The target was the bacterial toxin RelE3.

Target sequence: MILDFKKSFAKDLKKRKTDKQLMKRARQVIQAVEAARDIRAIRNLKKLKAQGNHYRIRVGAYRLGLIIEDDTVCFVRCLHRSEIYRYFP

Starting nanobody, numbered sequentially along the chain: ELQLVESGGGLVQAGGSLTVSCAASGFRIDNFLIGWSRQAPGKERELVAYIIYDDFEDYEDTVKGRFTISRDNAKNTLYLQMNSLKPEDTAMYYCARNVFASSGSSYWGQGTQVTVSG

Co-folded model of the target and the binder:
Amino acid sequence: MILDFKKSFAKDLKKRKTDKQLMKRARQVIQAVEAARDIRAIRNLKKLKAQGNHYRIRVGAYRLGLIIEDDTVCFVRCLHRSEIYRYFP
Amino acid sequence: ELQLVESGGGLVQAGGSLTVSCAASGFRIDNFLIGWSRQAPGKERELVAYIIYDDFEDYEDTVKGRFTISRDNAKNTLYLQMNSLKPEDTAMYYCARNVFASSGSSYWGQGTQVTVSG
Repeated sequence: MILDFKKSFAKDLKKRKTDKQLMKRARQVIQAVEAARDIRAIRNLKKLKAQGNHYRIRVGAYRLGLIIEDDTVCFVRCLHRSEIYRYFP
Repeated sequence: ELQLVESGGGLVQAGGSLTVSCAASGFRIDNFLIGWSRQAPGKERELVAYIIYDDFEDYEDTVKGRFTISRDNAKNTLYLQMNSLKPEDTAMYYCARNVFASSGSSYWGQGTQVTVSG
């Protein structure tokens, strides 16, 4: 699938750069999403509301907030599970 | 037309330094992800470094501490500064928009050869 990124995602990663396990797993998720043929091939994916195009991927205690439209996956947030649903969408 | 043109490769002795450049046209490199990959003879292409905006950069473990990715948004140019070069760093170096891509959704340049003798 086609990758896209928001500046907010880069800032979220920067704040957590010392968490080496999160950085490694986030990179692996980005690679897997790129290699995926469609949304059904993406692991640990959940749609956040029946209406809309907002999703999350679970990565340990963190969640990657995504917008998925057609063949494009946009990485928007990387937040702790306790925070993401307050700030994403 | 979207184009990426790598340059600055060459022959360098082990322990030496080299900077490779990637000039982009048809799009702005200040998008959220761009980076470098490399391919040694007989090996698969591997990720070297990437940058997401000016906020986050990361490196493949074997180059960490030796290589620095940067960009000049005014010149629409991506850089890779390579220090403490080793014979194992010998490869064709490619810049790419969306450097994780293994499919045709990526834009790859033609590459620039870096050869480390020593």

All structures, and all gains or losses in binding, were computed rather than measured.

The first round made two mutations in the binder, Y to Q at position 53 in CDR2 and F to L at position 100 in CDR3. Y53 had hydrogen-bonded to the backbone of target F5 and lain against K6 and K7, while F100 had rested on the target's helical residues R27, I30 and Q31. The variant was predicted to bind more strongly than the starting design and became the baseline.

Q53 kept the hydrogen bond and touched target K7 and A10, and L100 added a backbone hydrogen bond to Q31. Binder D55 gained a salt bridge to target K7, while binder N98 lost its packing with L3 and S102 its backbone bond to E34. This round alone could not divide the credit between the mutations.

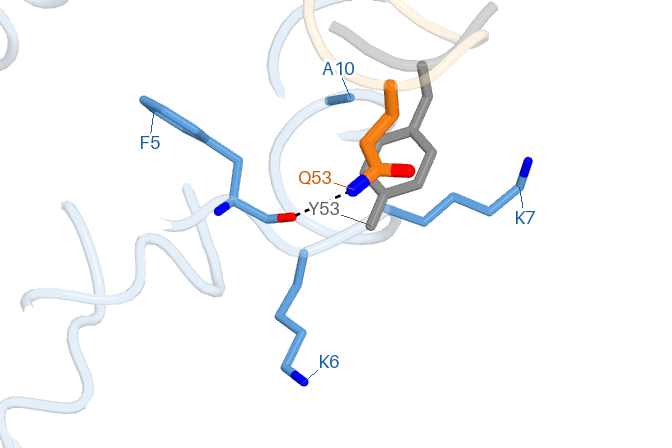
Y to Q at position 53 near target F5, K6, K7 and A10, with the old side chain gray, the new one orange and target residues blue. These views use one predicted model apiece and draw its polar contacts as dashes; the text follows the consensus of the predictions, so the two can differ.

Round two changed V to S at position 99 in CDR3, where valine had made no lasting target contact. For predicted binding, this was highly beneficial, and the mutation was kept. S99 hydrogen-bonded to target E34, suggesting that a small hydroxyl suited the carboxylate as valine could not. Binder I52 also reached target F9, and binder Q53 and N98 bonded to the backbones of K7 and L3, respectively. Q53 lost its contact with target A10, and L100 its contact with R27.

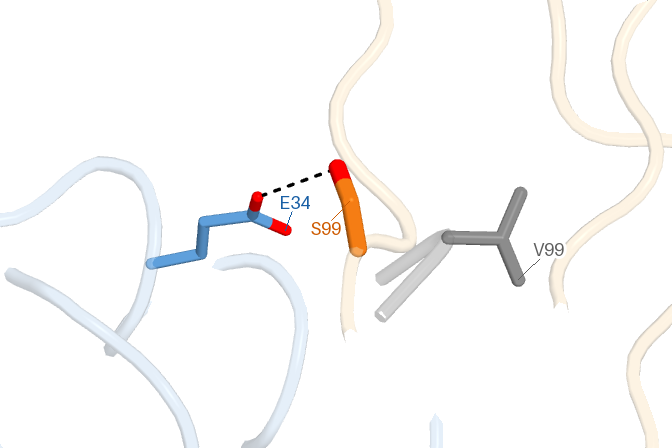
V to S at position 99 beside target E34, with the old binder laid onto the new pose.

Round three changed D to S at position 55 in CDR2. The aspartate had lain against target K7, A10 and K11, forming a salt bridge with K7. The mutation was expected to leave affinity about intact, and the baseline stayed. S55 touched only A10, so the salt bridge apparently added little, as is common for charge pairs that compete with water.

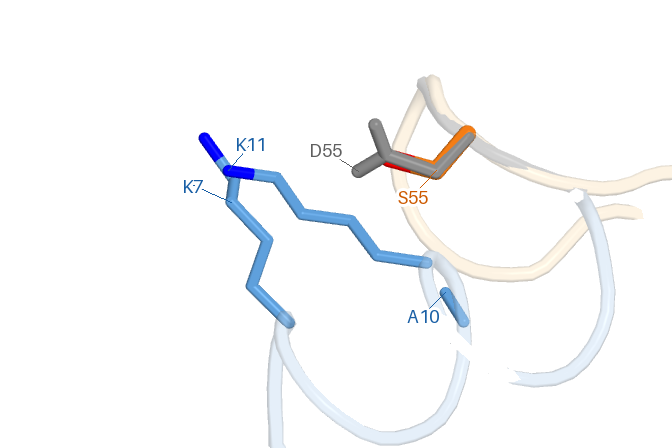
D to S at position 55, with target K7, A10 and K11.

Round four combined E to Q at position 57 in CDR2 with S to G at position 99. The backbone of E57 had hydrogen-bonded to target K17, and S99 had bonded to E34. The pair yielded a far looser binder in the model and was dropped. Q57 kept the backbone bond, but G99 only grazed E34. Loss of the hydroxyl was a plausible cause, although removing a negative charge near a target lysine could also have mattered.

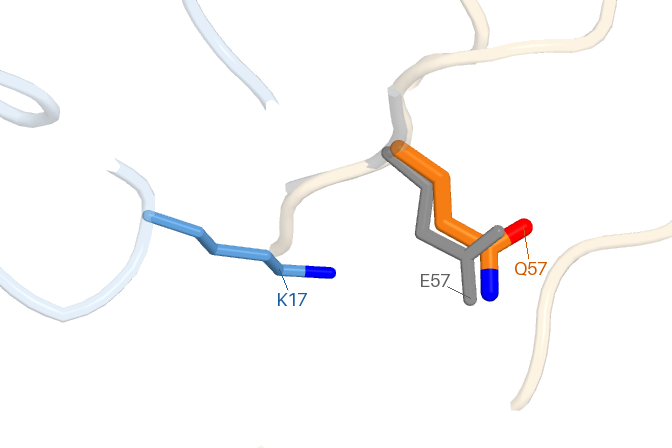
E to Q at position 57, with target K17.

Round five changed Q to G at position 53, where glutamine had rested against target K7 and bonded to the backbones of F5 and K7. Predicted binding was on par with the baseline, which retained Q53. Glycine made no persistent contact, while binder D58 gained a salt bridge to target R27. Either the glutamine's bonds were worth little, or the new bridge offset their loss.

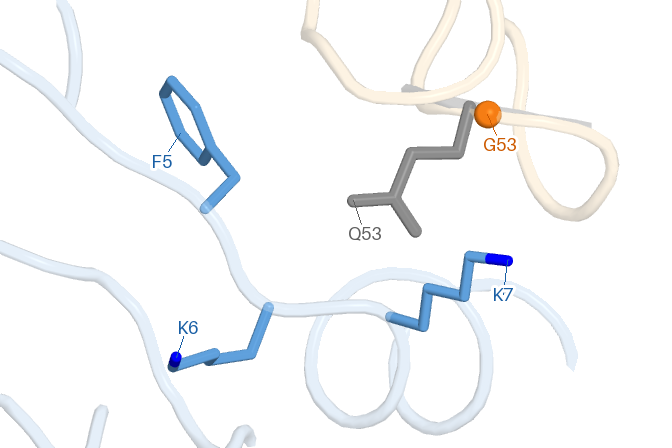
Q to G at position 53, with target F5, K6 and K7.

Round six paired D to A at position 58 in CDR2 with N to S at position 98 in CDR3. D58 had only brushed target M23, whereas N98 had engaged a target strand, bonding to the backbone of L3 and leaning on F5. For computed binding, the pair was very harmful and was discarded. The binder could not be placed reliably, leaving no new contacts to read. The earlier contacts made N98 the likelier loss, but neither mutation was tested alone.

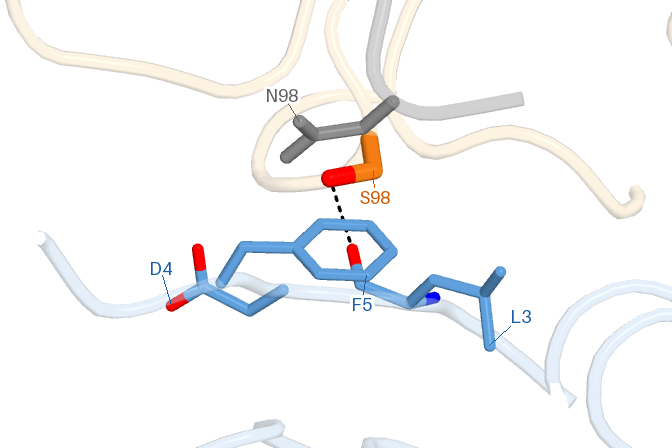
N to S at position 98, with target L3, D4 and F5.

Round seven changed D to W at position 55, replacing the aspartate that met target K7, A10 and K11. The mutation was expected to lower affinity and was not kept. Of those partners, tryptophan retained only A10, and binder I52 lost target F5. The broad indole probably fitted this part of the helix poorly and disturbed the neighboring packing.

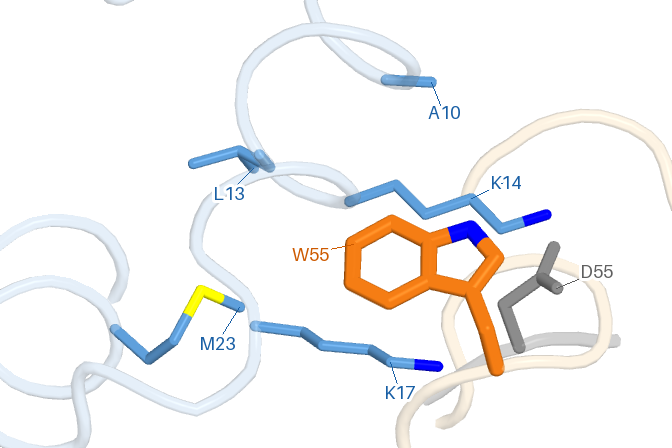
D to W at position 55, with target A10, L13, K14, K17 and M23 and the old binder laid onto the new pose.

Round eight changed A to R at position 101 in CDR3, whose backbone had hydrogen-bonded to target E34. This yielded a binder modelled as roughly equivalent to the baseline, so alanine stayed. R101 kept the bond and also lay against E34, but formed no salt bridge. The position seemed to act through its main chain, which either residue could supply.

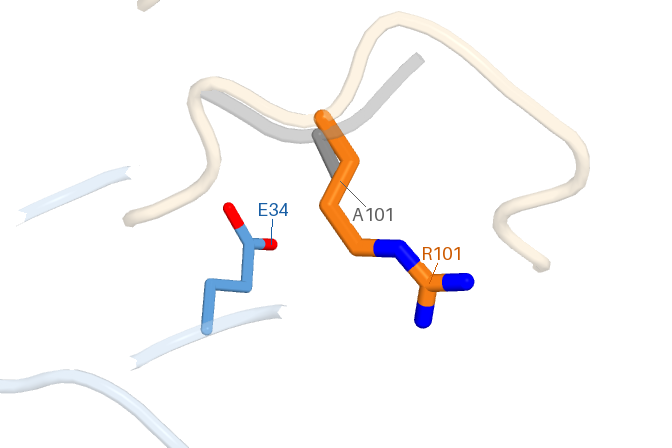
A to R at position 101, with target E34.

Round nine changed Q to I at position 53, the residue bonded to the backbones of target F5 and K7. The variant was predicted to bind more weakly than the baseline and was set aside. I53 touched K7 but made neither hydrogen bond. Since glycine had lost the same bonds without penalty, the cost may have come from placing a branched, nonpolar group against polar backbone.

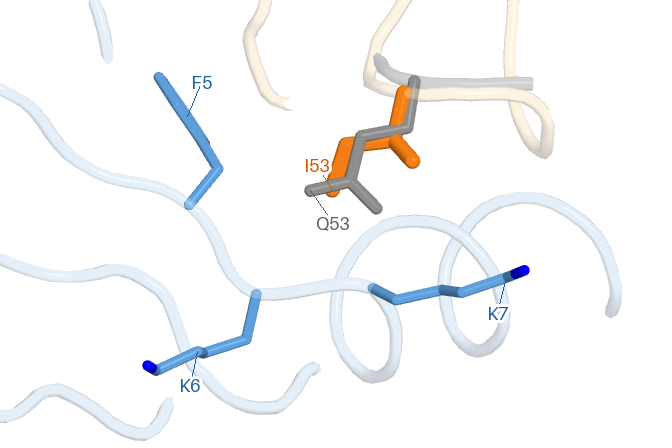
Q to I at position 53, with target F5, K6 and K7.

Round ten changed L to F at position 100, restoring the starting residue. Leucine had nestled against target I30 and Q31, with its backbone bonded to E34. For predicted binding, the reversal was harmful, and leucine stayed. F100 had the same partners, and binder D58 even gained a salt bridge to target R27, so the contacts did not explain the decline. The comparison did suggest that leucine had contributed to the first round's gain.

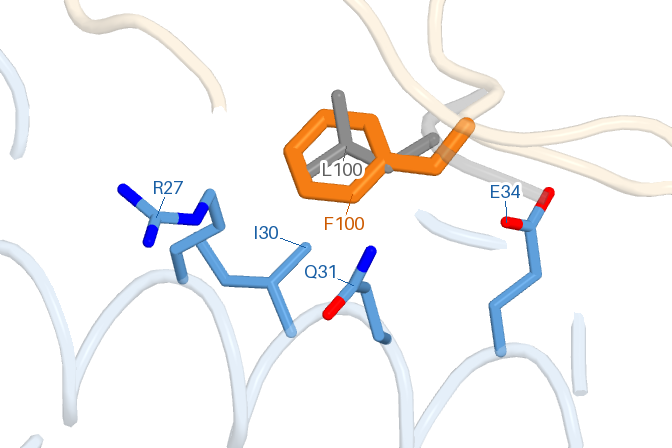
L to F at position 100, with target R27, I30, Q31 and E34.

Round eleven changed D to I at position 55, again removing the carboxylate that paired with target K7 beside A10 and K11. The mutation was expected to raise affinity, and it entered the baseline. I55 gave up the salt bridge but packed against all three residues, which neither serine nor tryptophan had done. A medium-sized aliphatic group probably matched the surface formed by the alanine methyl and the hydrocarbon stems of the lysines.

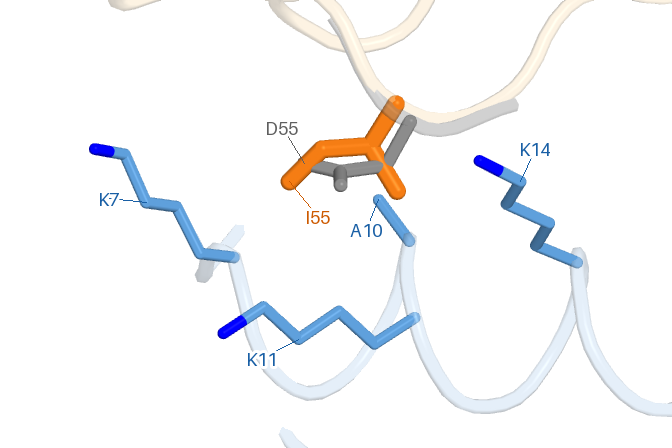
D to I at position 55, with target K7, A10, K11 and K14.

Round twelve changed S to R at position 102 in CDR3, where serine had no stable target contact. This yielded a far looser binder in the prediction and was rejected. Arginine found no steady partner either, and the binder shifted. Binder L33 gained target L3, D54 formed a salt bridge to target K14, I52 traded target F9 and A10 for I30, and framework L47 left target R27. The added bulk or charge may have been incompatible with the previous orientation.

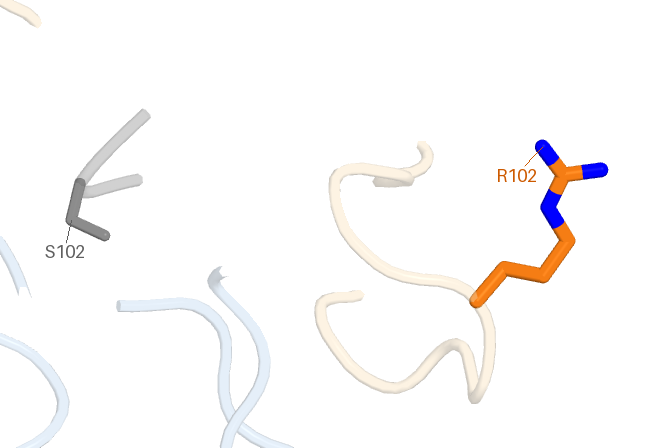
S to R at position 102, with the old binder laid onto the new pose and no target residue close enough to draw.

Round thirteen changed Y to A at position 59 in CDR2, where tyrosine had made only glancing contact with target R27. The variant was predicted to bind much more weakly, and tyrosine stayed. A59 had no regular target contact, and binder E57 lost its backbone bond to target K17. The ring may have served to hold this stretch of the binder in place.

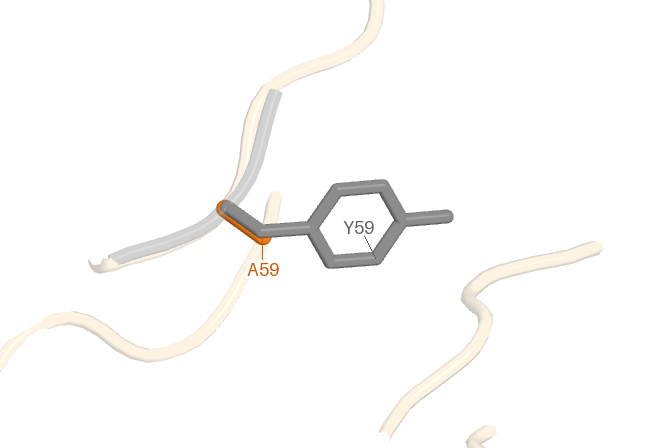
Y to A at position 59, with the old binder laid onto the new pose and no target residue near enough to show.

Round fourteen changed L to N at position 100, where leucine had covered target I30 and Q31 and bonded through its backbone to E34. For modelled binding, the mutation was severely harmful and was dropped. N100 bonded to the backbone of Q31 and touched Q31 and E34, but left I30. Binder L47 lost target R27, binder E57 and N98 lost their bonds to K17 and L3, and binder K64 approached the like-charged R27. A polar amide apparently could not replace the nonpolar contact with I30.

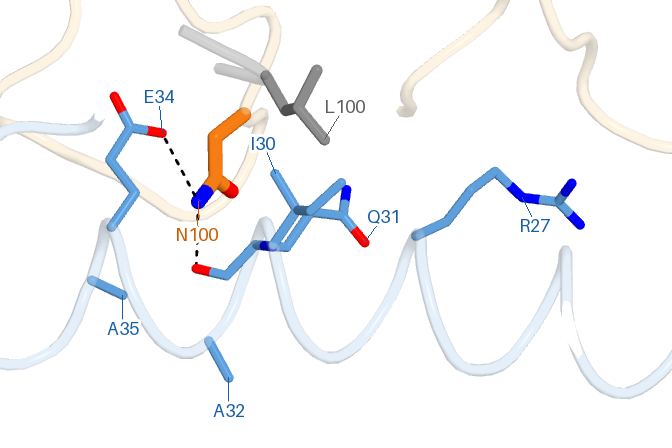
L to N at position 100, with target R27, I30, Q31, A32, E34 and A35.

Round fifteen combined S to G at position 99 with L to W at position 100. Both old residues had hydrogen-bonded to target E34, and leucine had lain against I30 and Q31. The pair was expected to lower affinity and was not adopted. W100 preserved leucine's contacts, but G99 scarcely reached E34. Target R27 gained a salt bridge with binder D61 and a like-charged neighbor in binder K64. The missing hydroxyl, the larger ring or both could have been responsible.

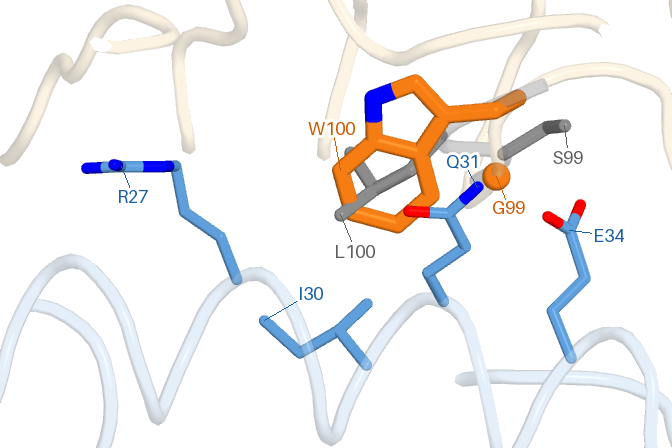
S to G at position 99 and L to W at position 100, with target R27, I30, Q31 and E34.

Round sixteen changed S to N at position 103 in CDR3, where serine had only skimmed target E34. This yielded a binder computed to be about equal to the baseline, which kept serine. N103 made no sustained contact, consistent with a peripheral position that accepted either small polar residue.

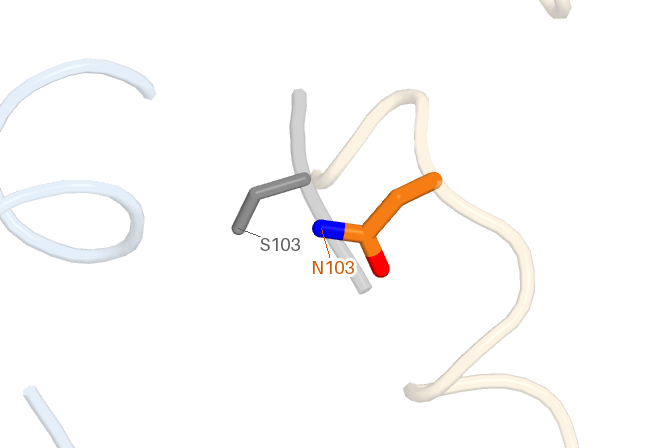
S to N at position 103, with the old binder laid onto the new pose and no target residue close enough to draw.

Round seventeen changed S to F at position 99, the hydrogen-bond partner of target E34. The variant was predicted to bind far more weakly and was discarded. F99 reached target R27, I30 and Q31 and bonded to E34 through its backbone. However, binder I52 lost target F9, and N98 lost both its bond to target L3 and its contact with F5. The ring seemed to gain the helix at the expense of the strand.

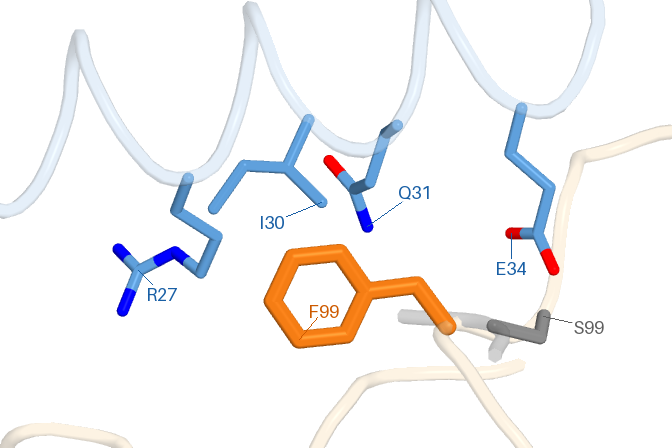
S to F at position 99, with target R27, I30, Q31 and E34 and the old binder laid onto the new pose.

Round eighteen joined L to V at position 33 in CDR1 with E to Q at position 57. L33 had rested on target F5, and the E57 backbone had bonded to K17. For predicted binding, the combination was very harmful, and the baseline stood. No dependable model of the complex emerged. Shorter reach toward F5 and loss of the negative charge were both possible causes, but could not be separated.

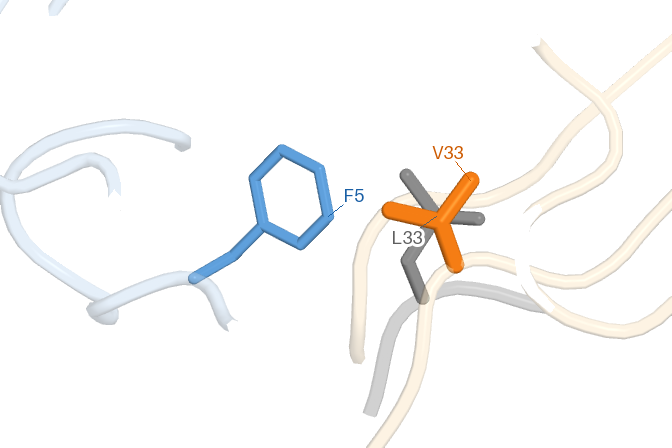
L to V at position 33, with target F5.

Round nineteen changed N to Y at position 98, where asparagine had touched target L3 and F5 and bonded to the L3 backbone. The mutation was expected to lower affinity sharply and was rejected. The binder's placement was too uncertain to assign contacts. Together with the round that included serine here, this suggested that the strand favored a compact amide.

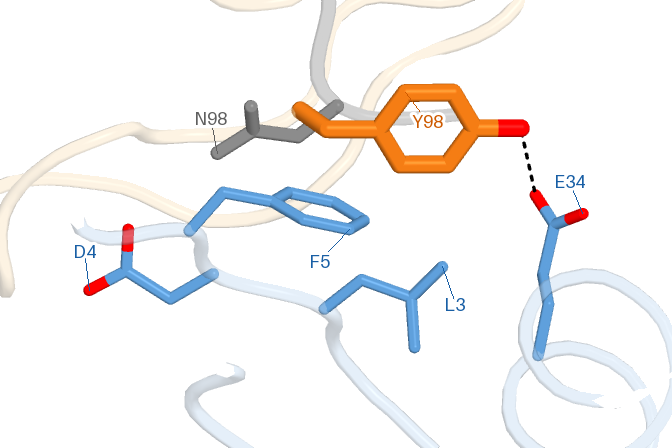
N to Y at position 98, with target L3, D4, F5 and E34.

The best design overall was the baseline set in round eleven, predicted to bind far better than the start, with a confidently modelled interface. It carried Y to Q at position 53, D to I at position 55, V to S at position 99 and F to L at position 100.

Final sequence: ELQLVESGGGLVQAGGSLTVSCAASGFRIDNFLIGWSRQAPGKERELVAYIIQDIFEDYEDTVKGRFTISRDNAKNTLYLQMNSLKPEDTAMYYCARNSLASSGSSYWGQGTQVTVSG

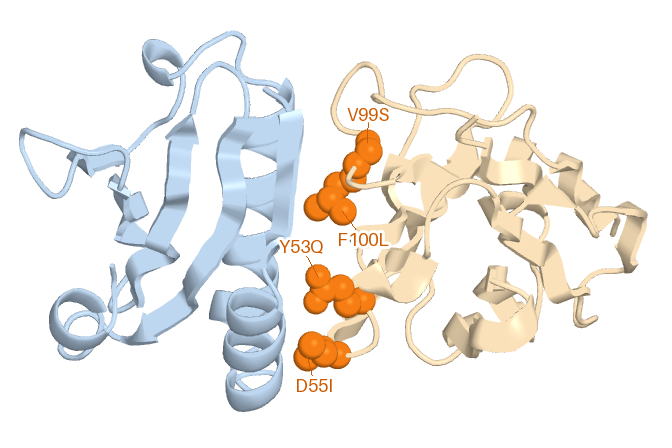
The whole final complex, with the target pale blue, the binder pale orange and side chains that differ from the start as orange spheres.

The predictions favored a compact CDR3 segment spanning a strand and a helix of RelE3. This meant asparagine at position 98 for target L3 and F5, a small hydroxyl at 99 for E34, and leucine at 100 for I30 and Q31. In CDR2 they favored a medium-sized aliphatic residue at 55 against target K7, A10 and K11, even at the cost of a salt bridge, and glutamine or glycine over isoleucine at 53.

Around these positions, binder L33 and I52 met target F5, with I52 extending to F9 and A10. Binder F56 lay among target A10, L13, K14, K17 and M23, the E57 backbone held K17, and binder L47 and Y50 rested on target R27. None of these binder residues was varied alone, so their side-chain preferences remained open.

The predictions argued against aromatic rings at positions 98 to 100, a polar amide at 100 and tryptophan at 55. Positions 101 and 103 tolerated the mutations tried, but sparse contact did not guarantee such freedom: arginine at 102 and removal of the Y59 ring both carried large predicted costs.